The target is a putative TetR family transcriptional regulator from Pseudomonas.

Target sequence: MSGRGRPREFDRHEALVKAMLLFWDKGYDGTSLSELMGVMKIKSPSLYAAFGSKEDLFLEALELYWSTVGEEIWSELYKYERAQDSIQAVLLATARILTREDRPHGCFVTQTDLNSPLPNLRVGLKVLRCKPFEMLKNRLRLGQASREIGEHVDCESLANYYGVVQRGMAMVARDGSPRDALEKVAGHAMGNWGAVVPDPLAH

Starting nanobody, numbered sequentially rather than by an antibody scheme: EVQLVESGGGLVQPGRSLTLSCAASGFTISTYQLGWYRQAPGKQRELVAAIFGELTIYADSVKGRFTISRDNAKNSIYLQMNSLRPEDTALYYCAAGGPFGVLYEYWGQGTQVTVSS

Every structure and every change in binding described here comes from computation, and none has been measured.

## Mutant 1: F52D

The starting design serves as the current lead. Its F52, in CDR2, rests against K131, E134 and M135 on a target helix, and F52D replaces the aromatic ring with a short, acidic side chain.

Predicted affinity is far lower, and the complex cannot be modelled reliably. Aspartate probably gives up the ring's nonpolar contact while bringing a negative charge near the target's E134. The mutation is dropped.

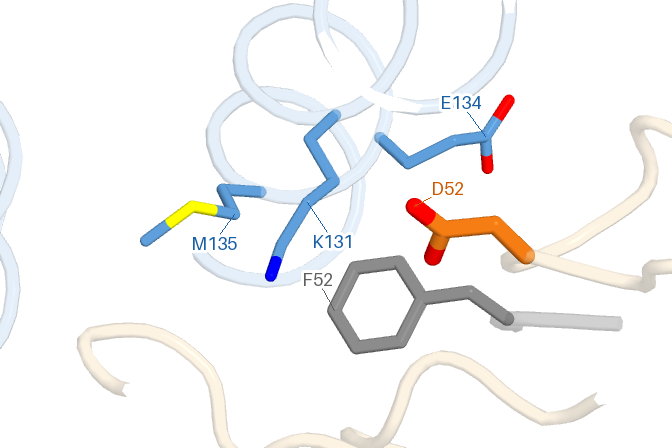
F52D beside target K131, E134 and M135, with the old side chain in gray, the new one in orange and target residues in blue. Here and below, any dashes link polar atoms that lie close in one sampled model; the text goes by what most predictions agree on, which may be fewer bonds.

## Mutant 2: F52H and V102H

Histidine replaces both the binder's F52, which covers target K131, E134 and M135, and its V102, a CDR3 residue that only grazes target S67.

The pair is predicted to impair binding severely, so the current lead stands. No dependable binding geometry emerges. Histidine may be too polar for the surface that phenylalanine covers, but the effects of the two mutations cannot be separated.

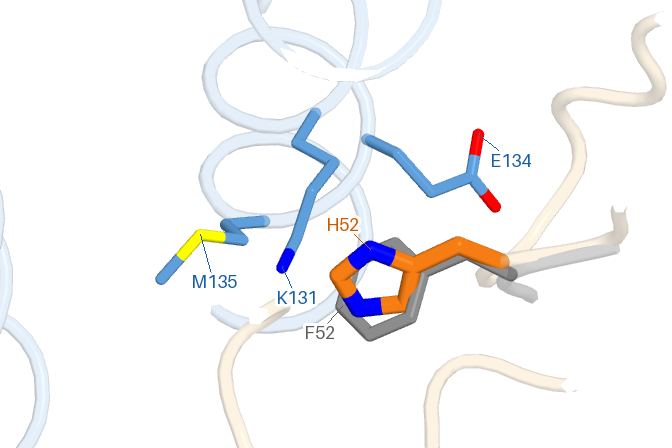
F52H near target K131, E134 and M135, with the mutant overlaid on the current lead's pose.

## Mutant 3: G101P

G101 in CDR3 makes only glancing contact with the target's S67. G101P exchanges the most flexible residue for the most constrained.

The mutant has lower predicted affinity and is set aside. Proline merely brushes target S67 and E71, and the binder's nearby P99 loses its backbone hydrogen bond to target K131. A likely explanation is that proline distorts the loop while adding little contact of its own.

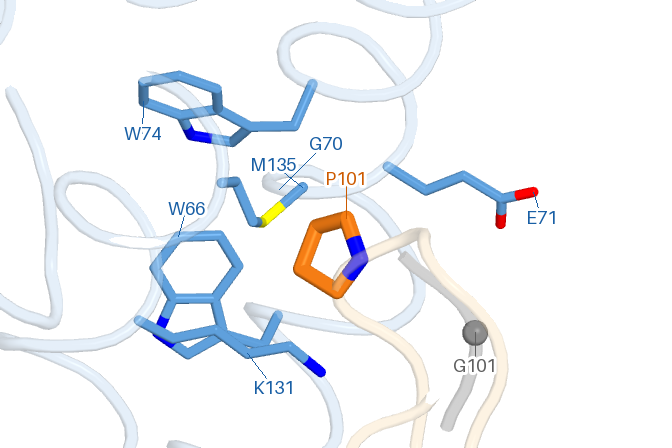
G101P among target W66, G70, E71, W74, K131 and M135, with the old binder overlaid on the new pose.

## Mutant 4: Y58F

The binder's Y58, in CDR2, scarcely reaches target V123. Y58F removes its hydroxyl and keeps the ring.

Predicted affinity is essentially unchanged, and the current lead keeps tyrosine. Phenylalanine makes the same marginal contact with V123, which suggests that the hydroxyl contributes little to the interface.

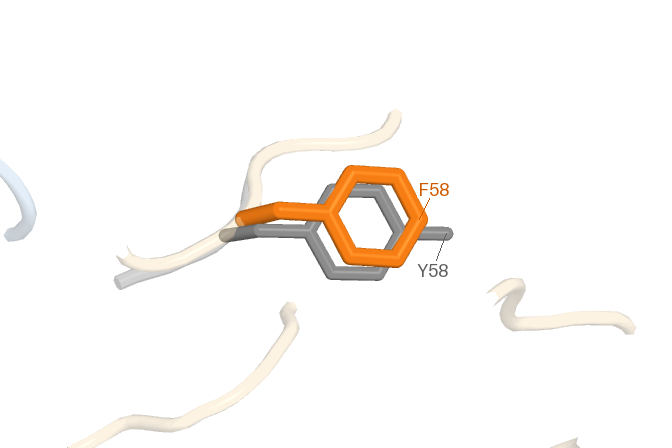
Y58F, with no target residue close enough to be drawn.

## Mutant 5: E54Y

E54 in CDR2 forms salt bridges with the target's K137 and R141. It also makes a backbone hydrogen bond with target E134, whose negative charge lies close to its own. E54Y substitutes a neutral aromatic side chain.

A large drop in predicted affinity rules this mutant out, and its placement on the target is uncertain. The salt bridges presumably matter much more than any relief from repulsion by E134, although tyrosine's bulk may also contribute.

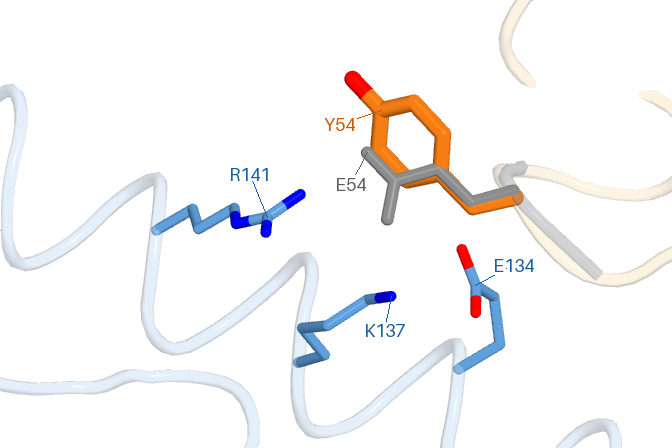
E54Y near target E134, K137 and R141, with the mutant superimposed on the current lead's pose.

## Mutant 6: L103R

L103 in CDR3 lies against the target's E63 and L128. L103R puts a long, positively charged side chain in its place.

This mutation is predicted to impair binding and is not kept. Arginine forms salt bridges with target E60 and E63 and still leans on E63, but it loses L128. Exposed salt bridges compete with water, and here they apparently fail to repay the lost nonpolar contact.

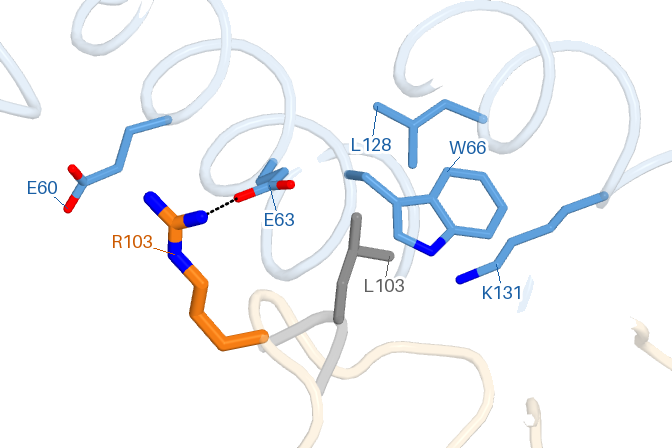
L103R with target E60, E63, W66, L128 and K131.

## Mutant 7: L103K

L103K replaces the same binder leucine, next to target E63 and L128, with lysine, whose positive charge sits at the end of a flexible chain.

Predicted affinity is lower than for the current lead, so leucine stays. Lysine only skims target E60 and retains neither of leucine's contacts. As with arginine, the loss of nonpolar packing is the probable cost.

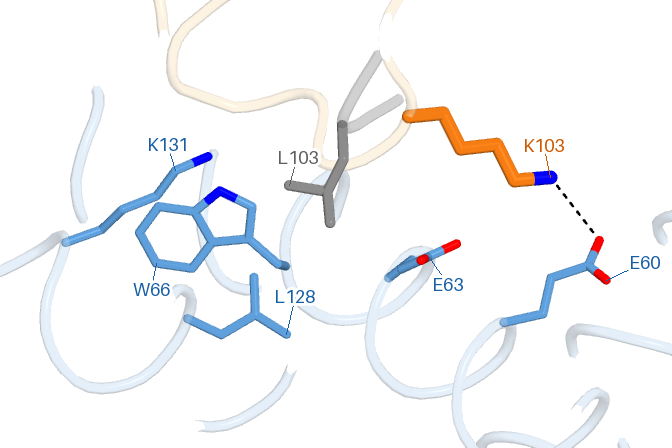
L103K with target E60, E63, W66, L128 and K131.

## Mutant 8: F52N and G53R

Two neighbours in CDR2 change together. F52N places a small amide where the ring meets target K131, E134 and M135, and G53R adds a large, basic side chain where glycine lightly contacts E134.

The combination is predicted to impair binding greatly and is discarded. There is no trustworthy model of its contacts. Losing the ring could account for this, as could crowding by arginine or the loss of glycine's backbone freedom.

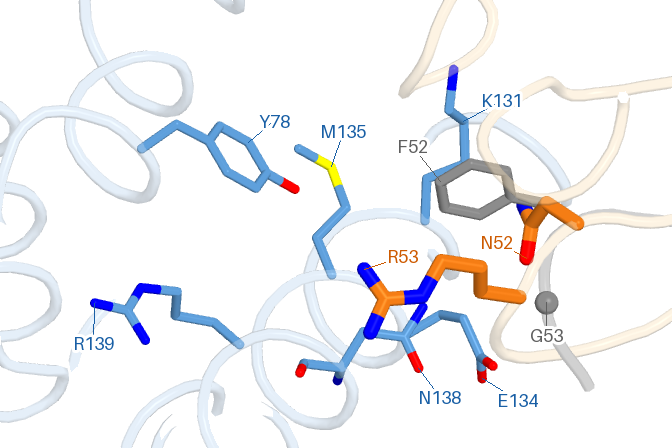
F52N and G53R overlaid on the current lead's pose, near target Y78, K131, E134, M135, N138 and R139.

## Mutant 9: F52V

F52V trades the binder's ring over target K131, E134 and M135 for a smaller, branched hydrocarbon.

Predicted affinity is lower, though the drop is milder than with aspartate, and F52 remains. Valine contacts target V127, C130, K131 and E134 but misses M135. Other contacts rearrange: the backbone hydrogen bond with target K131 passes from the binder's P99 to G98, and the binder's L103 leaves target E63. Nonpolar character seems to preserve part of the fit, while the ring's reach appears to add something valine cannot supply.

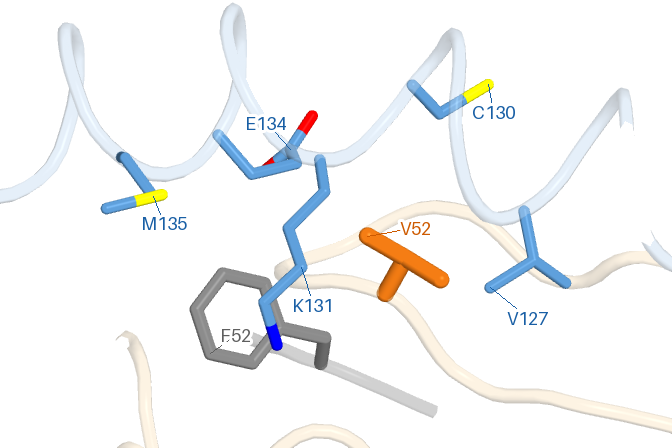
F52V against target V127, C130, K131, E134 and M135.

## Mutant 10: P99L and L103D

In CDR3, P99 makes backbone hydrogen bonds with target W66 and K131, and L103 sits against target E63 and L128. P99L frees the backbone from proline's ring, while L103D introduces an acid.

Predicted affinity falls sharply, and neither mutation is carried forward. The binder finds no well-defined position. Repulsion between aspartate and the target's E60 and E63 is plausible, but this pair cannot tell us what P99L would do alone.

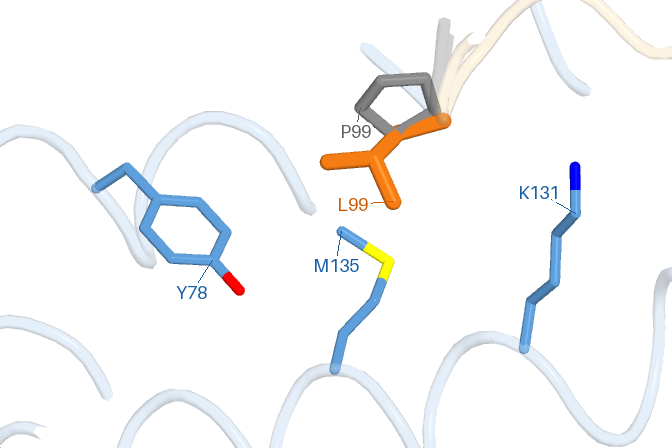
P99L with target Y78, K131 and M135.

## Mutant 11: I57T and L103N

I57 in CDR2 contacts the target's K126 and V127, while L103 in CDR3 contacts its E63 and L128. I57T and L103N make both binder positions polar.

Together they leave predicted affinity about the same, and the current lead is retained. The binder shifts on the target: threonine meets target V123, and asparagine has no persistent partner. In CDR3, P99 gains contact with target M135, and F100 exchanges target Y78 for G70, while framework L47 loses V123. The shift may compensate for the missing leucine, so its packing is evidently not essential in every setting.

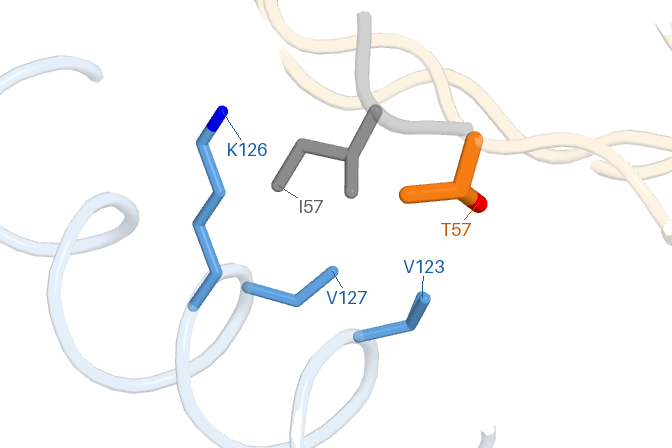
I57T with target V123, K126 and V127.

## Mutant 12: L55K

L55 in CDR2 nestles against the target's C130 and E134. L55K places a positive charge near that glutamate.

The mutation is predicted to impair binding strongly and is rejected. With no reliable structure, the reason is conjecture. Leucine probably covers C130 and the hydrocarbon part of E134, where a charged group would pay to shed water. A nearby acid is no guarantee that a site suits lysine.

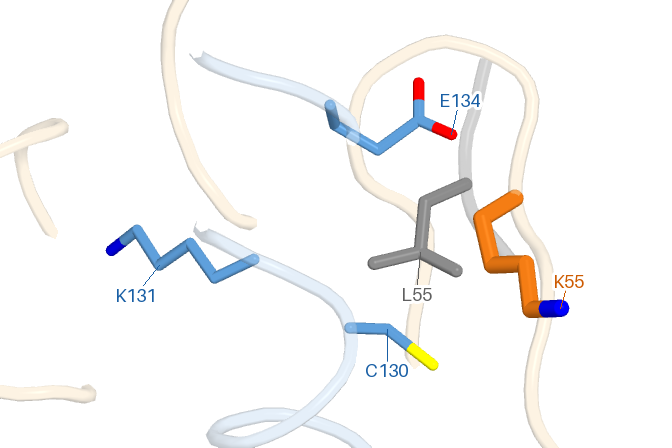
L55K with target C130, K131 and E134.

## Mutant 13: P99Q

The binder's P99 engages target W66 and K131 through backbone hydrogen bonds. P99Q gives this CDR3 position a longer side chain ending in an amide.

Predicted affinity is higher, and this mutant becomes the current lead. Glutamine preserves the backbone bonds, adds a hydrogen bond to target Y78, and lies against Y78 and M135. The gain plausibly comes from reaching more of the target without sacrificing the loop's existing bonds.

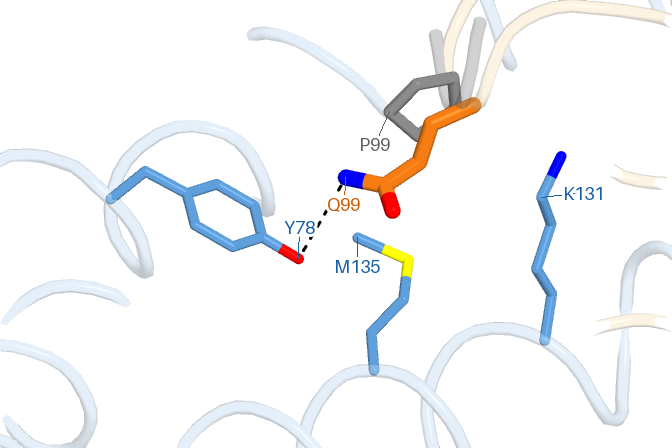
P99Q with target Y78, K131 and M135.

## Mutant 14: L103S

In the current lead, which now carries Q99, L103 touches target E63, G124, V127 and L128. L103S shortens it to a small, polar side chain.

Serine is predicted to impair binding, so leucine is kept. Only a faint contact with E63 survives, and framework L47 loses a backbone hydrogen bond to target N120. Lost packing is again the likely cause, apparently without the compensation seen in mutant 11.

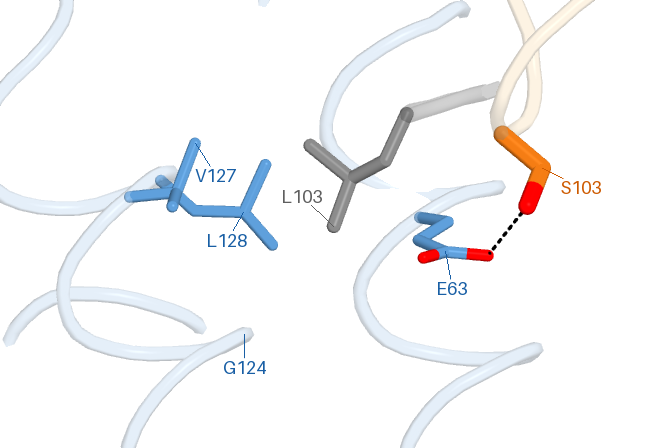
L103S with target E63, G124, V127 and L128.

## Mutant 15: I57V

The binder's I57 rests on target K126 and V127. I57V trims it by one carbon while keeping it branched and nonpolar.

There is no appreciable change in predicted affinity, and the current lead keeps isoleucine. Valine maintains those contacts and also meets target V123, so the extra carbon seems dispensable.

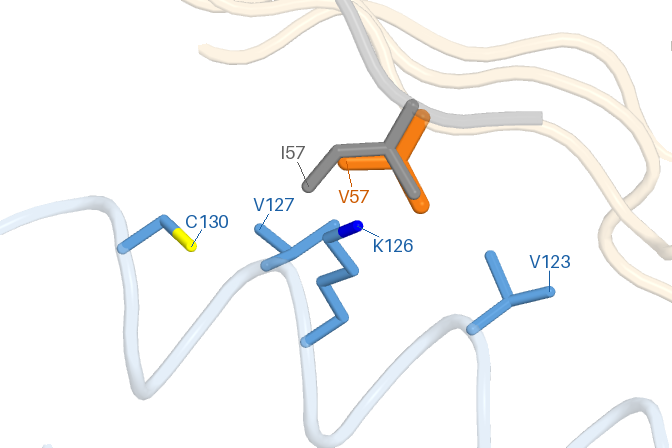
I57V with target V123, K126, V127 and C130.

## Mutant 16: I57Q

I57Q replaces the same CDR2 isoleucine, against target K126 and V127, with a longer side chain that has a polar tip.

This mutation is predicted to improve binding and joins Q99 in the current lead. Glutamine touches the same target residues, so its own contacts do not explain the result. Elsewhere, binder L55 gains contact with target V127, binder V102 reaches target L62, and binder G101 forms a backbone hydrogen bond with target K131. Meanwhile, framework R45 and L47 lose backbone hydrogen bonds to target N120, and F100 in CDR3 leaves target Y78. The benefit may lie in this redistribution of contacts.

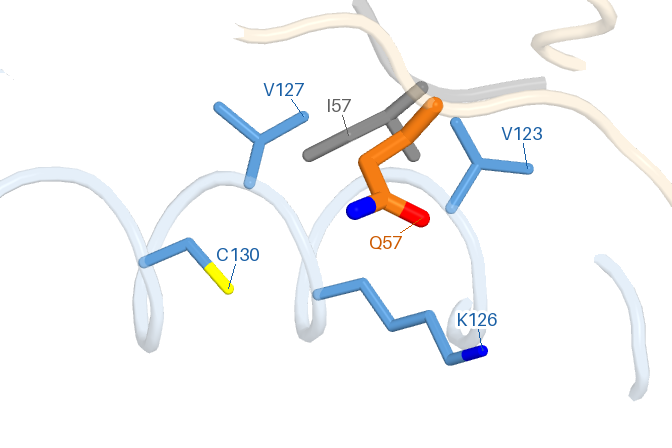
I57Q with target V123, K126, V127 and C130.

## Mutant 17: Q57V and G101R

Q57V puts valine where the binder's glutamine contacts target K126 and V127. G101R adds a basic side chain to the CDR3 glycine that makes a backbone hydrogen bond with target K131.

The pair gives higher predicted affinity and becomes the current lead. Valine contacts target V123, K126 and V127. Arginine keeps the backbone bond, lies along target E63 and forms a salt bridge with it. The binder's L55 loses target V127, and its K63 no longer sits near the like charge of target K126.

This design differs from mutant 15 only by G101R, and that mutant merely matched an earlier lead, so the comparison credits arginine. Unlike L103R, it reaches E63 without displacing a nonpolar side chain, which may explain the contrast.

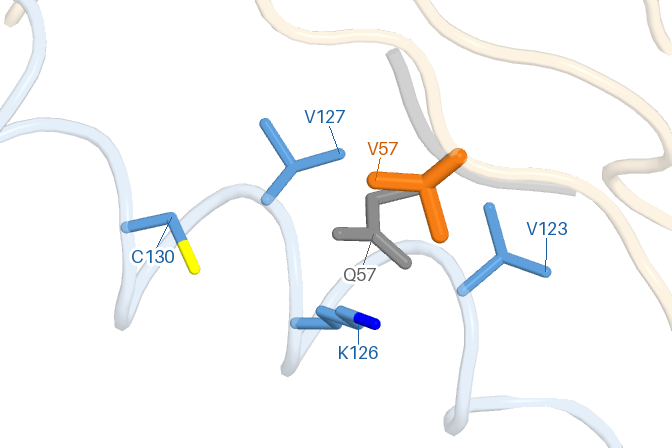
Q57V with target V123, K126, V127 and C130.

## What the target asks of a binder

Mutant 17 is the best design overall. It carries I57V, P99Q and G101R relative to the start, its predicted affinity is far higher, and its interface is modelled with confidence.

Final nanobody: EVQLVESGGGLVQPGRSLTLSCAASGFTISTYQLGWYRQAPGKQRELVAAIFGELTVYADSVKGRFTISRDNAKNSIYLQMNSLRPEDTALYYCAAGGQFRVLYEYWGQGTQVTVSS

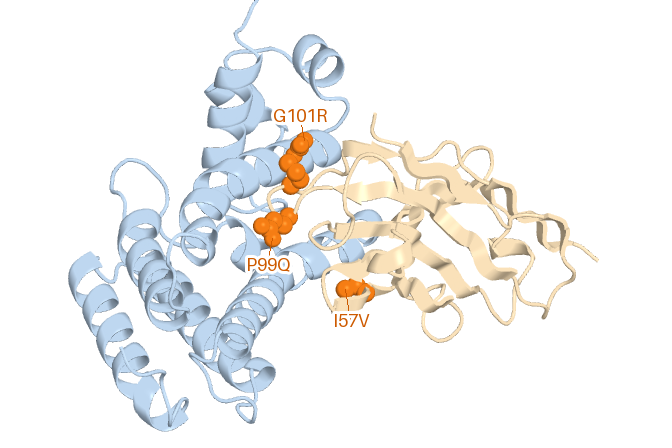
The whole final complex, with the target in pale blue, the binder in pale orange and side chains that differ from the start as orange spheres.

The predictions favor a binder that covers the target's helices with CDR2 and CDR3. In CDR2, they favor phenylalanine at 52 over target K131, E134 and M135, an acid at 54 facing target K137 and R141, and leucine at 55 against target C130. Binder position 57 is more permissive, accepting isoleucine, valine or glutamine, with glutamine ahead as a single mutation.

In CDR3, the predictions favor a backbone that hydrogen bonds with target W66 and K131. Glutamine is preferred to proline at 99, although its contacts with target Y78 and M135 do not persist in the final model. Arginine at 101 pairs with target E63. Nonpolar residues surround it: F100 against target W66, W74 and M135, V102 against target L62, W66 and L128, and L103, now against target L59 and E63.

The predictions argue against small or polar residues at binder position 52, tyrosine in place of the acid at 54, lysine at 55 and proline at 101. They also disfavor a charged residue or serine at 103. On this surface, added charge fares best where it finds a partner without costing existing packing.